A tyrosine on one strand of the target lay amid a patch of valines and phenylalanines, bordered by polar loops. The target was a DUF4377 domain-containing protein from Xanthocytophaga, and the binder was a 120-residue nanobody. Every structure and binding effect described here was computed, not measured.

Target sequence: MKIKIVTIVALALYLCGCKKEEKQPEYGCDSPVLSTVRDVPGVLYYNKANNNISLVTQAGSIFGFYQVCNPEYEQFEQLNYKTQDSIPVLFDGQLKASEPQMSPAVYTYYTITILSISKR

Starting nanobody: QVQLVESGGGLVQPGGSLRLSCAASGFTFSDYPSSWVRQAPGEGFEWVSSIFPGGTTLDGDSAKGRFTTSRDDAKNTLYLQMSNLQPEDTGVYYCATDQGEDDSFQHMSWGQGTQVTVSS

Backbone model:
Amino acid sequence: MKIKIVTIVALALYLCGCKKEEKQPEYGCDSPVLSTVRDVPGVLYYNKANNNISLVTQAGSIFGFYQVCNPEYEQFEQLNYKTQDSIPVLFDGQLKASEPQMSPAVYTYYTITILSISKR
Amino acid sequence: QVQLVESGGGLVQPGGSLRLSCAASGFTFSDYPSSWVRQAPGEGFEWVSSIFPGGTTLDGDSAKGRFTTSRDDAKNTLYLQMSNLQPEDTGVYYCATDQGEDDSFQHMSWGQGTQVTVSS
Repeated sequence: MKIKIVTIVALALYLCGCKKEEKQPEYGCDSPVLSTVRDVPGVLYYNKANNNISLVTQAGSIFGFYQVCNPEYEQFEQLNYKTQDSIPVLFDGQLKASEPQMSPAVYTYYTITILSISKR
Repeated sequence: QVQLVESGGGLVQPGGSLRLSCAASGFTFSDYPSSWVRQAPGEGFEWVSSIFPGGTTLDGDSAKGRFTTSRDDAKNTLYLQMSNLQPEDTGVYYCATDQGEDDSFQHMSWGQGTQVTVSS
């Protein structure tokens, strides 16, 4: 009796396990962290048309365009970024893949979760 | 129609200086970031610098200490002041502007470029 109960529970967990395989998306703010960067100089650019915060920095021979995942992080509010054209910043963050772009000639694209940011 | 027209290129000896201009028309130049990008013969594109609304700049490694990027929004003109030019600075220099109101880079516009040649 108890062995059969355990077998039934194990089977249910097996079936639920198969159905509950969680895949993180391949890109975007819920995707896996690719790397962590620290003390990166860049420019905060606020796109008023879509209400997005972007960070632009150097990425090898071209520059990086990082779309911010956590715009409500308290250090952003301290910058008053919505009332300014652009802000030179120093930041730490977790880089995540971005949706593939059709025109990558001058940009390397990521999304980023900011861990720390300040005006420089 | 968006138009970007570069000028000011030419032949210069090593250690010389040039000032490049980019005349912009067909859009509100002051609202968008603009960039200088170059391509040496047989090579990929290299980001030189960007300038953002309000005048903040972000320079690539090749530009630091030698090149100064500026904008005159009243004249709809982007500038690149180059000094201490070396043969590796030879290439076609383009201005580019990202006017996307969505997060698409299909709205990036390019000029036809101006040739810079640094040779004895």

Numbering ran sequentially along each chain, not by an antibody scheme. That tyrosine, target Y45, was approached by binder P33 from CDR1 and by F52 and P53 from CDR2. The binder's framework and CDR3 covered target F63, F65, V106 and Y107. A script chose the mutations, making each candidate from the incumbent, the best design so far.

## Candidate 1: P53→S

With P53→S, predicted binding weakened sharply. In CDR2, the proline had rested against target Y45 while its backbone hydrogen-bonded to target S86. The serine variant could not be placed reliably on the target. Serine offers less nonpolar surface and more backbone freedom, either of which may have unsettled the loop. The starting design remained the incumbent.

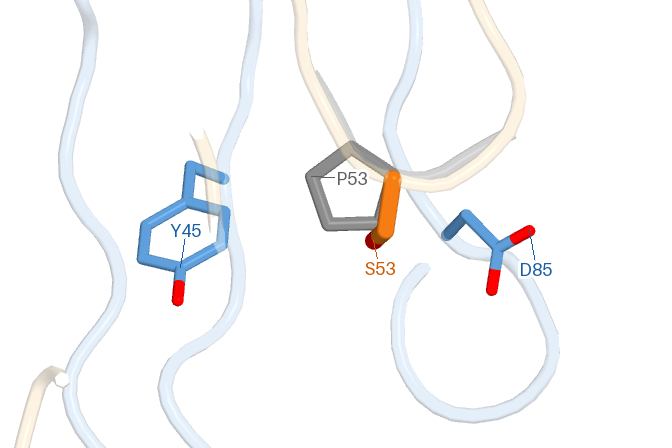
P53→S beside target Y45 and D85, with the old side chain in gray, the new one in orange and target residues in blue. Only one of the repeated predictions is pictured each time, with dashes for its possible hydrogen bonds; only those that persist from model to model count as bonds in the text.

## Candidate 2: S50→D/F52→L

For the S50→D/F52→L variant, the modelled interface bound far worse, and it was dropped. In CDR2, F52 had lain across target V43, Y45, V56 and S86, while S50 grazed target F63. No dependable pose remained. Shrinking the ring to leucine and putting a charge beside a hydrophobic patch were both plausible causes.

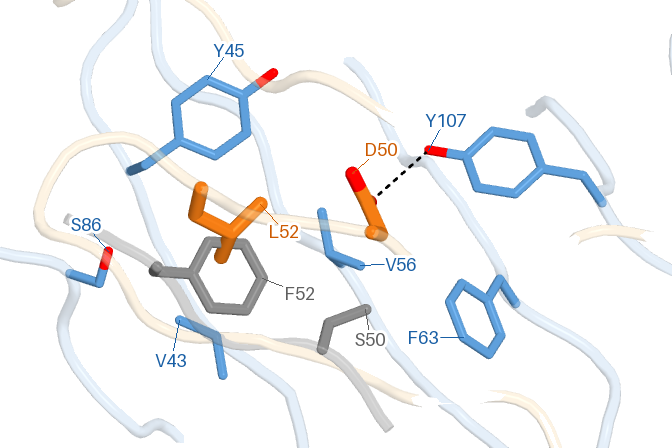
S50→D/F52→L among target V43, Y45, V56, F63, S86 and Y107.

## Candidate 3: G54→S/D102→P

The annotation for G54→S/D102→P read: a much worse binder by prediction. G54 in CDR2 had only skimmed target D85, as D102 in CDR3 had target N50, so lost contacts hardly explained why the pose became uncertain. Removing glycine and adding proline both restrict a backbone, which may have altered the loops. Neither was kept.

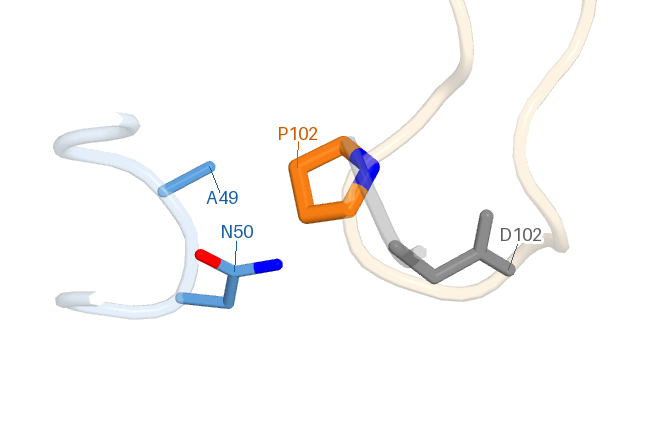
D102→P near target A49 and N50, with the variant overlaid on the earlier pose.

## Candidate 4: F52→P

The computed verdict on F52→P was greatly reduced binding, and the incumbent stood. This mutation alone removed the ring that spanned target V43, Y45, V56 and S86, and no convincing complex emerged. Proline probably could not cover that surface, and next to binder P53 it may also have distorted CDR2.

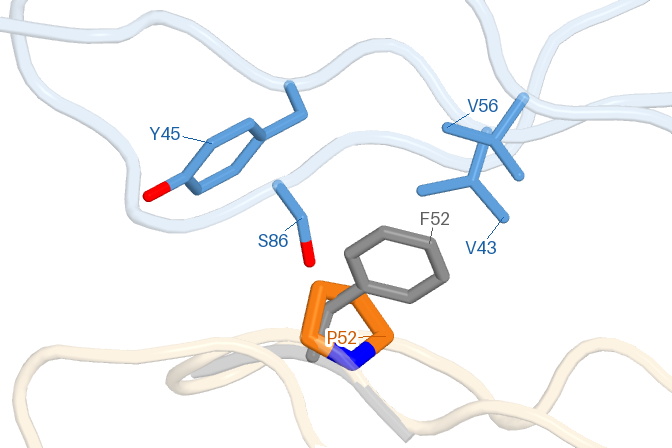
F52→P overlaid on the earlier pose, facing target V43, Y45, V56 and S86.

## Candidate 5: S35→D/F52→R

It was S35→D/F52→R that came next, and predicted binding worsened greatly. S35 in CDR1 had lightly touched target F63, and binder F52 had covered the patch around target Y45. Both replacements brought charges toward nonpolar surface, where shedding water is costly. That may explain the lack of a trustworthy pose. The pair was discarded.

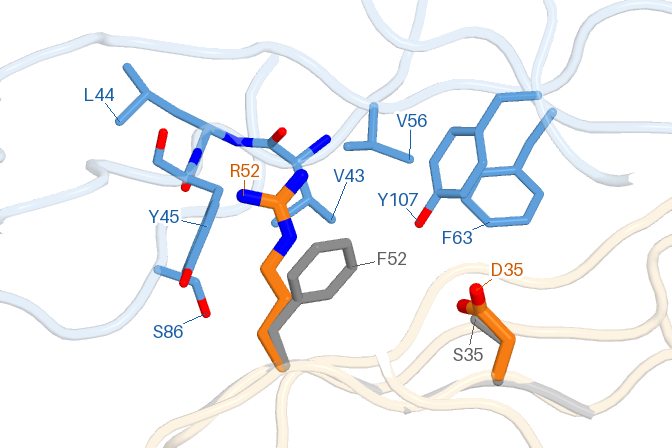
S35→D/F52→R overlaid on the earlier pose, near target V43, Y45, V56, F63 and Y107.

## Candidate 6: D102→L

Following D102→L, the target was expected to be bound about as well as by the incumbent. The aspartate's faint contact with target N50 disappeared and leucine found no lasting partner, although binder F105 gained contact with target E99. This CDR3 side chain appeared to contribute little, and the mutation was not retained.

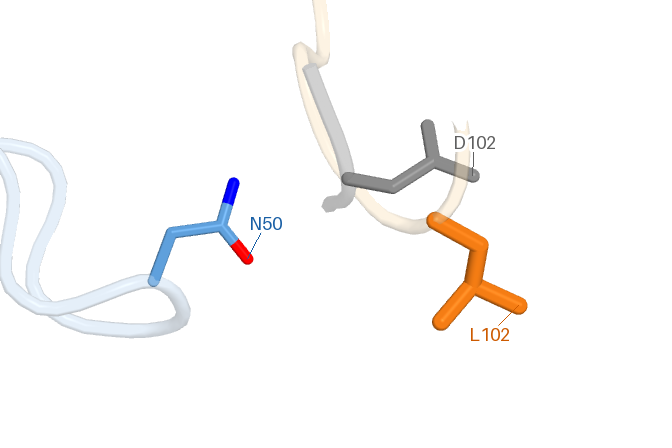
D102→L beside target N50.

## Candidate 7: D31→Y/F105→P

With D31→Y/F105→P, predicted binding held steady. In CDR1, D31 had grazed target Y45, whereas the tyrosine leaned on target K48 and A49. In CDR3, position 105 exchanged target F65 for Y109. Binder S35 gained a hydrogen bond to target Y107, while binder F52 lost its contact with target S86. Gains and losses may have cancelled, and the incumbent stayed.

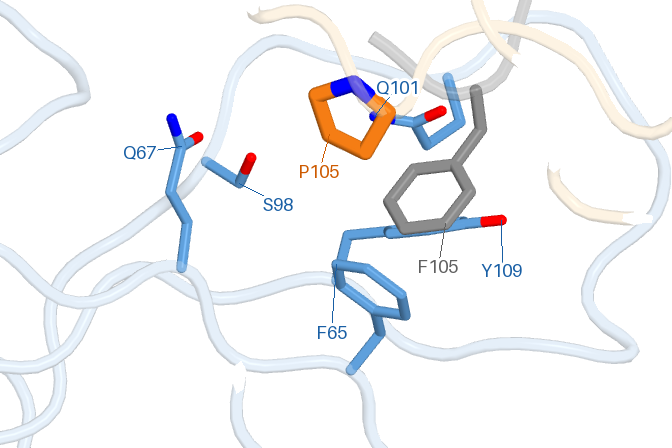
F105→P near target F65 and Y109, with the old binder overlaid on the new pose.

## Candidate 8: L58→R/D102→Y

For the L58→R/D102→Y variant, the interface was predicted to bind far worse. L58 in CDR2 had nestled against target V43, V56 and T57, and the variant had no well-defined placement. A long, charged arginine seemed ill suited to those valines, though the tyrosine's share could not be separated. Both were set aside.

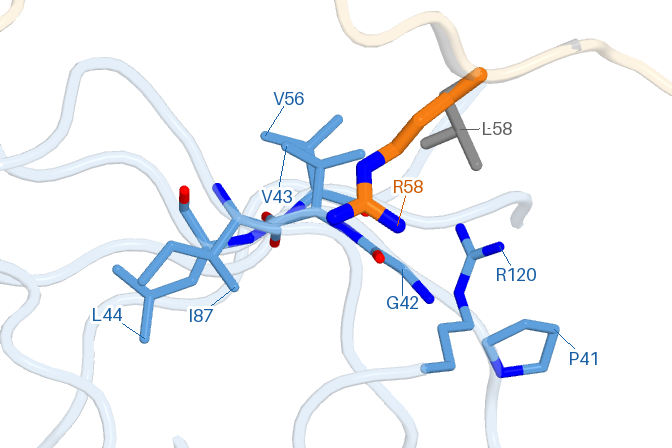
L58→R overlaid on the earlier pose, near target V43, L44, V56 and R120.

## Candidate 9: D31→E/F52→P

The note on D31→E/F52→P read: expected to be a far worse binder. Binder D31 had been at the fringe of target Y45, and glutamate preserved its charge. The pose again became unreliable, as it had with F52→P alone, so the proline was probably enough to explain it. The incumbent was unchanged.

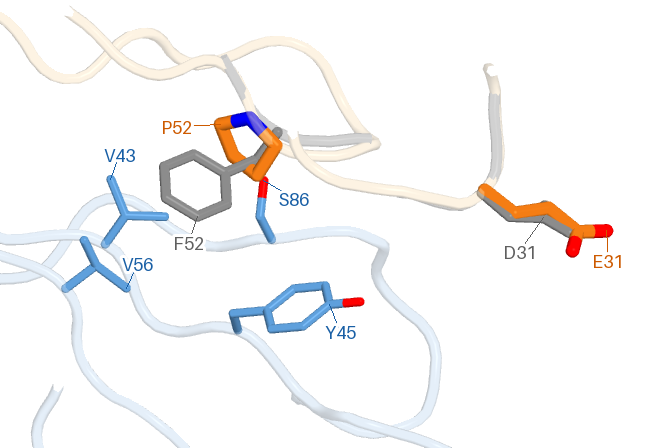
D31→E/F52→P overlaid on the earlier pose, with target V43, Y45, V56 and S86.

## Candidate 10: F52→D/Q106→I

The verdict on F52→D/Q106→I was a steep fall in predicted binding. Q106 in CDR3 had held no persistent contact, whereas aspartate at binder position 52 replaced a broad ring with a small charge facing target V43, Y45 and V56. That was the likelier reason no credible pose was found. Neither mutation advanced.

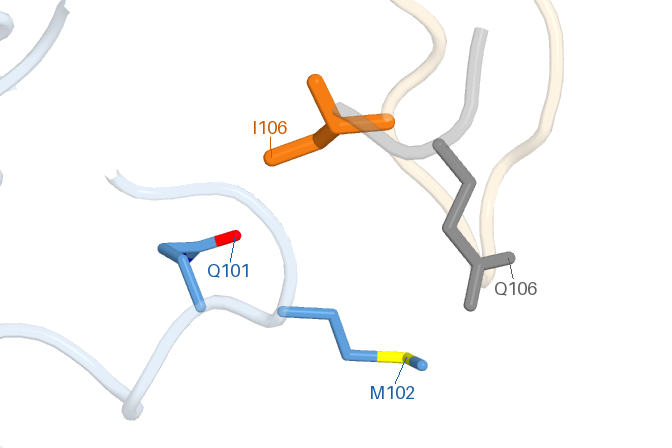
Q106→I overlaid on the earlier pose, near target Q101 and M102.

## Candidate 11: Q106→P

It was Q106→P that was tested here, and modelled binding held. Unlike the glutamine, the proline sat against target F65 and Y109, and binder L58 also reached target F63. The added contacts brought no evident benefit, so the starting design stayed in place.

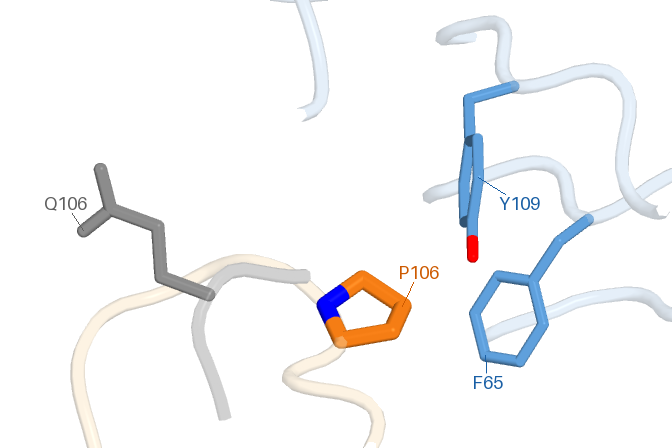
Q106→P beside target F65 and Y109, with the old binder overlaid on the new pose.

## Candidate 12: P33→L

Following P33→L, the target was predicted to be bound far better than by the incumbent. The leucine in CDR1 kept the proline's contact with target Y45 and added a backbone hydrogen bond to it. Proline lacks an amide hydrogen, so replacing it plausibly supplied a donor and let the loop settle closer.

Nearby, binder D31 formed a salt bridge with target K48 and binder Y32 met target N47, although binder T56 slipped off target V43. This candidate became the incumbent.

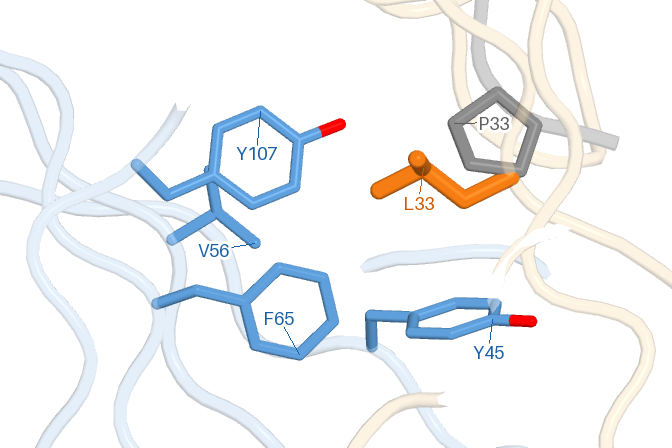
P33→L among target Y45, V56, F65 and Y107.

## Candidate 13: L58→H/M108→Q

With L58→H/M108→Q, computed binding weakened greatly. In the new incumbent, L58 lay against target V56 and F63, and M108 in CDR3 against target F65 and Y107. The variant could not be positioned with confidence. Both mutations made hydrophobic contacts more polar, so either could have been responsible, and neither was kept.

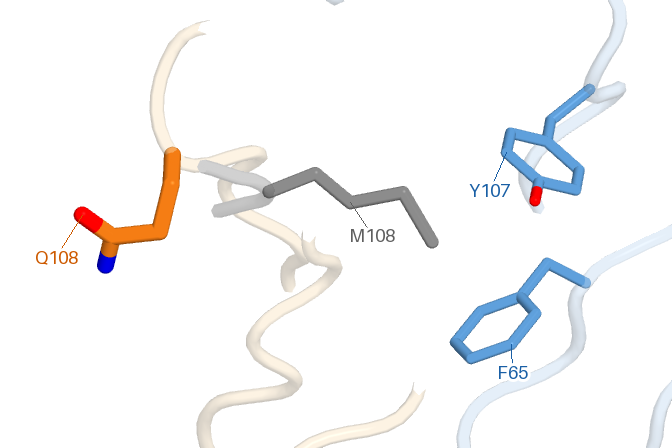
M108→Q beside target F65 and Y107.

## Candidate 14: Y32→N/L58→I

For the Y32→N/L58→I variant, the modelled interface bound worse, and it was rejected. Binder Y32 had covered target N47 and A49, but asparagine only brushed N47. Isoleucine traded the leucine's fit against target V56 and F63 for glancing contact with V56 and Q58, suggesting that shape mattered as well as hydrophobicity.

The salt bridge to target K48, the bond from binder L33 to target Y45 and the contact of binder P53 with target D85 all vanished. A new backbone hydrogen bond from binder H107 to target Q101 apparently did not compensate.

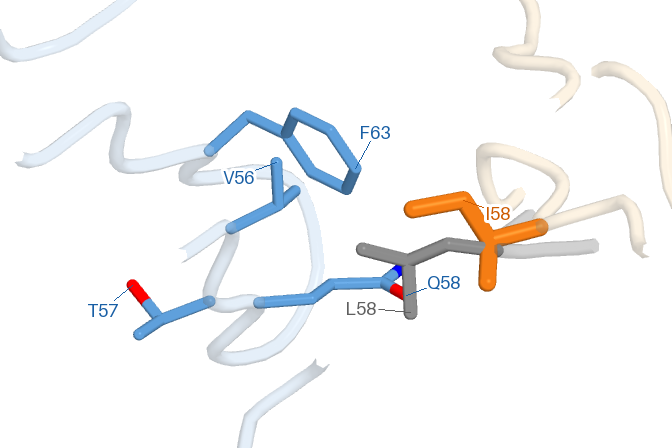
L58→I among target V56, T57, Q58 and F63.

## Candidate 15: T56→I/D103→P

The annotation for T56→I/D103→P read: predicted to be a better binder. T56 in CDR2 had scarcely reached target S86, whereas isoleucine fitted against target V43, S86 and P88. Binder P53 also gained a hydrogen bond between its backbone and that of target S86. In CDR3, position 103 stayed in faint contact with target N50 and N52.

The contacts pointed to the larger, nonpolar isoleucine, but stiffening of CDR3 by proline could not be excluded. Both mutations joined P33→L in the incumbent.

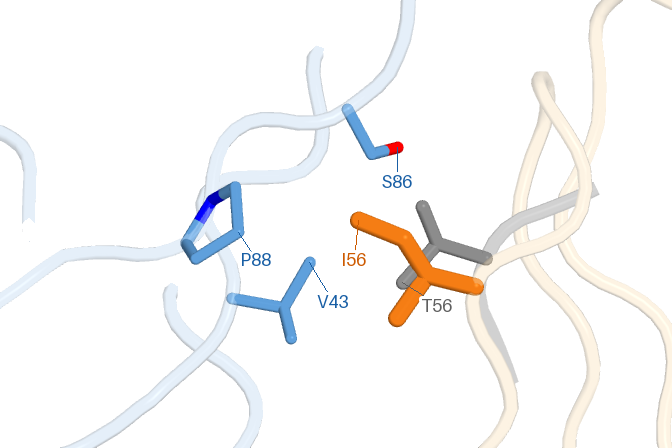
T56→I beside target V43, S86 and P88.

## Candidate 16: P53→V/G54→Y

The predicted verdict on P53→V/G54→Y was much reduced binding. Binder P53 had engaged target Y45 and the backbone of S86, with binder G54 just reaching target D85. No reliable pose survived. As with P53→S, losing the proline may have changed the CDR2 turn, and a bulky tyrosine could have added strain. The incumbent stood.

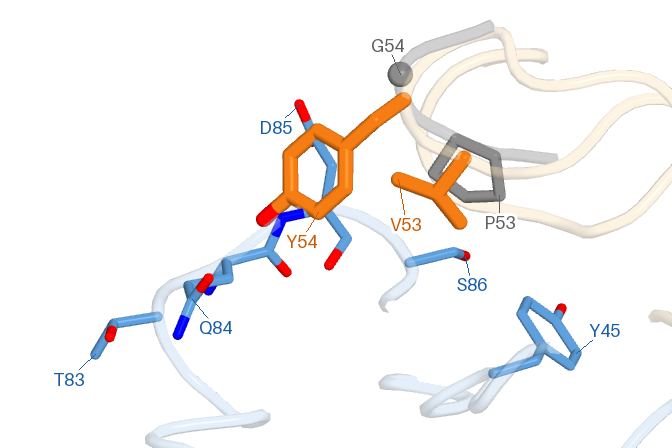
P53→V/G54→Y overlaid on the earlier pose, near target Y45, Q84, D85 and S86.

## Candidate 17: S104→Y

It was S104→Y that followed, and predicted binding stayed about level. The serine in CDR3 had only grazed target E99, while the tyrosine lay against it. Covering a charged loop residue probably offered little hydrophobic gain, and the mutation was not carried forward.

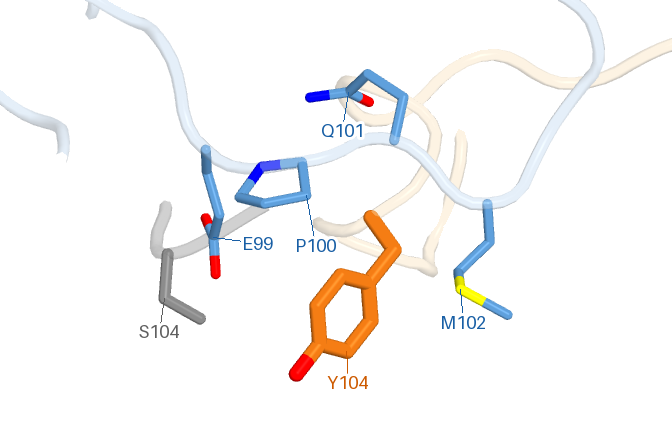
S104→Y near target E99, P100, Q101 and M102, with the old binder overlaid on the new pose.

## The resulting design

The best design was candidate 15, carrying P33→L/T56→I/D103→P. It was predicted to bind far better than the start, with moderate confidence in the modelled interface.

Final nanobody: QVQLVESGGGLVQPGGSLRLSCAASGFTFSDYLSSWVRQAPGEGFEWVSSIFPGGITLDGDSAKGRFTTSRDDAKNTLYLQMSNLQPEDTGVYYCATDQGEDPSFQHMSWGQGTQVTVSS

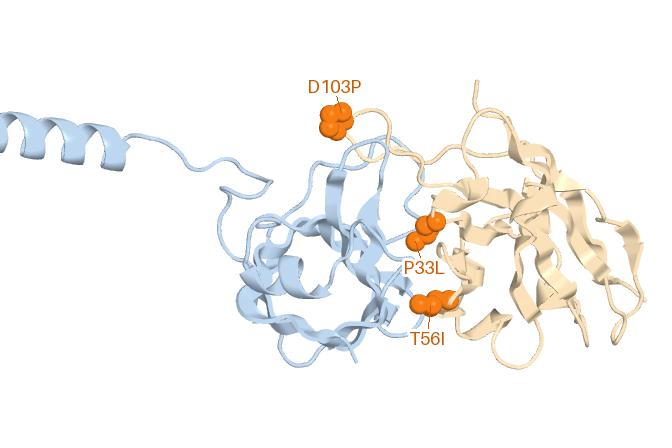
The final complex, with the target in pale blue, the binder in pale orange and the side chains of P33→L/T56→I/D103→P as orange spheres.

## What the target favored

The predictions favored a binder that enclosed target Y45 and covered the neighboring valines. That meant an aromatic ring at binder position 52, proline at 53, and a residue such as leucine at 33 that combined nonpolar contact with a backbone free to hydrogen-bond. Leucine at binder position 58 suited target V56 and F63, and isoleucine at 56 suited target V43 and P88, although neither position was mutated alone.

Around this core, the favored design paired acidic D31 with target K48 and aromatic Y32 with target N47 and A49. Its small hydroxyl residues S35 and S50 hydrogen-bonded to target Y107, while framework V37, W47 and W110 gathered around target V106.

The predictions argued against replacing binder F52 or P53, and against candidates that brought charged or more polar groups to the hydrophobic patch. Extra contacts from CDR3 positions 104 and 106 made little difference, and the predicted gains came with closer packing and backbone hydrogen bonds at target Y45 and S86.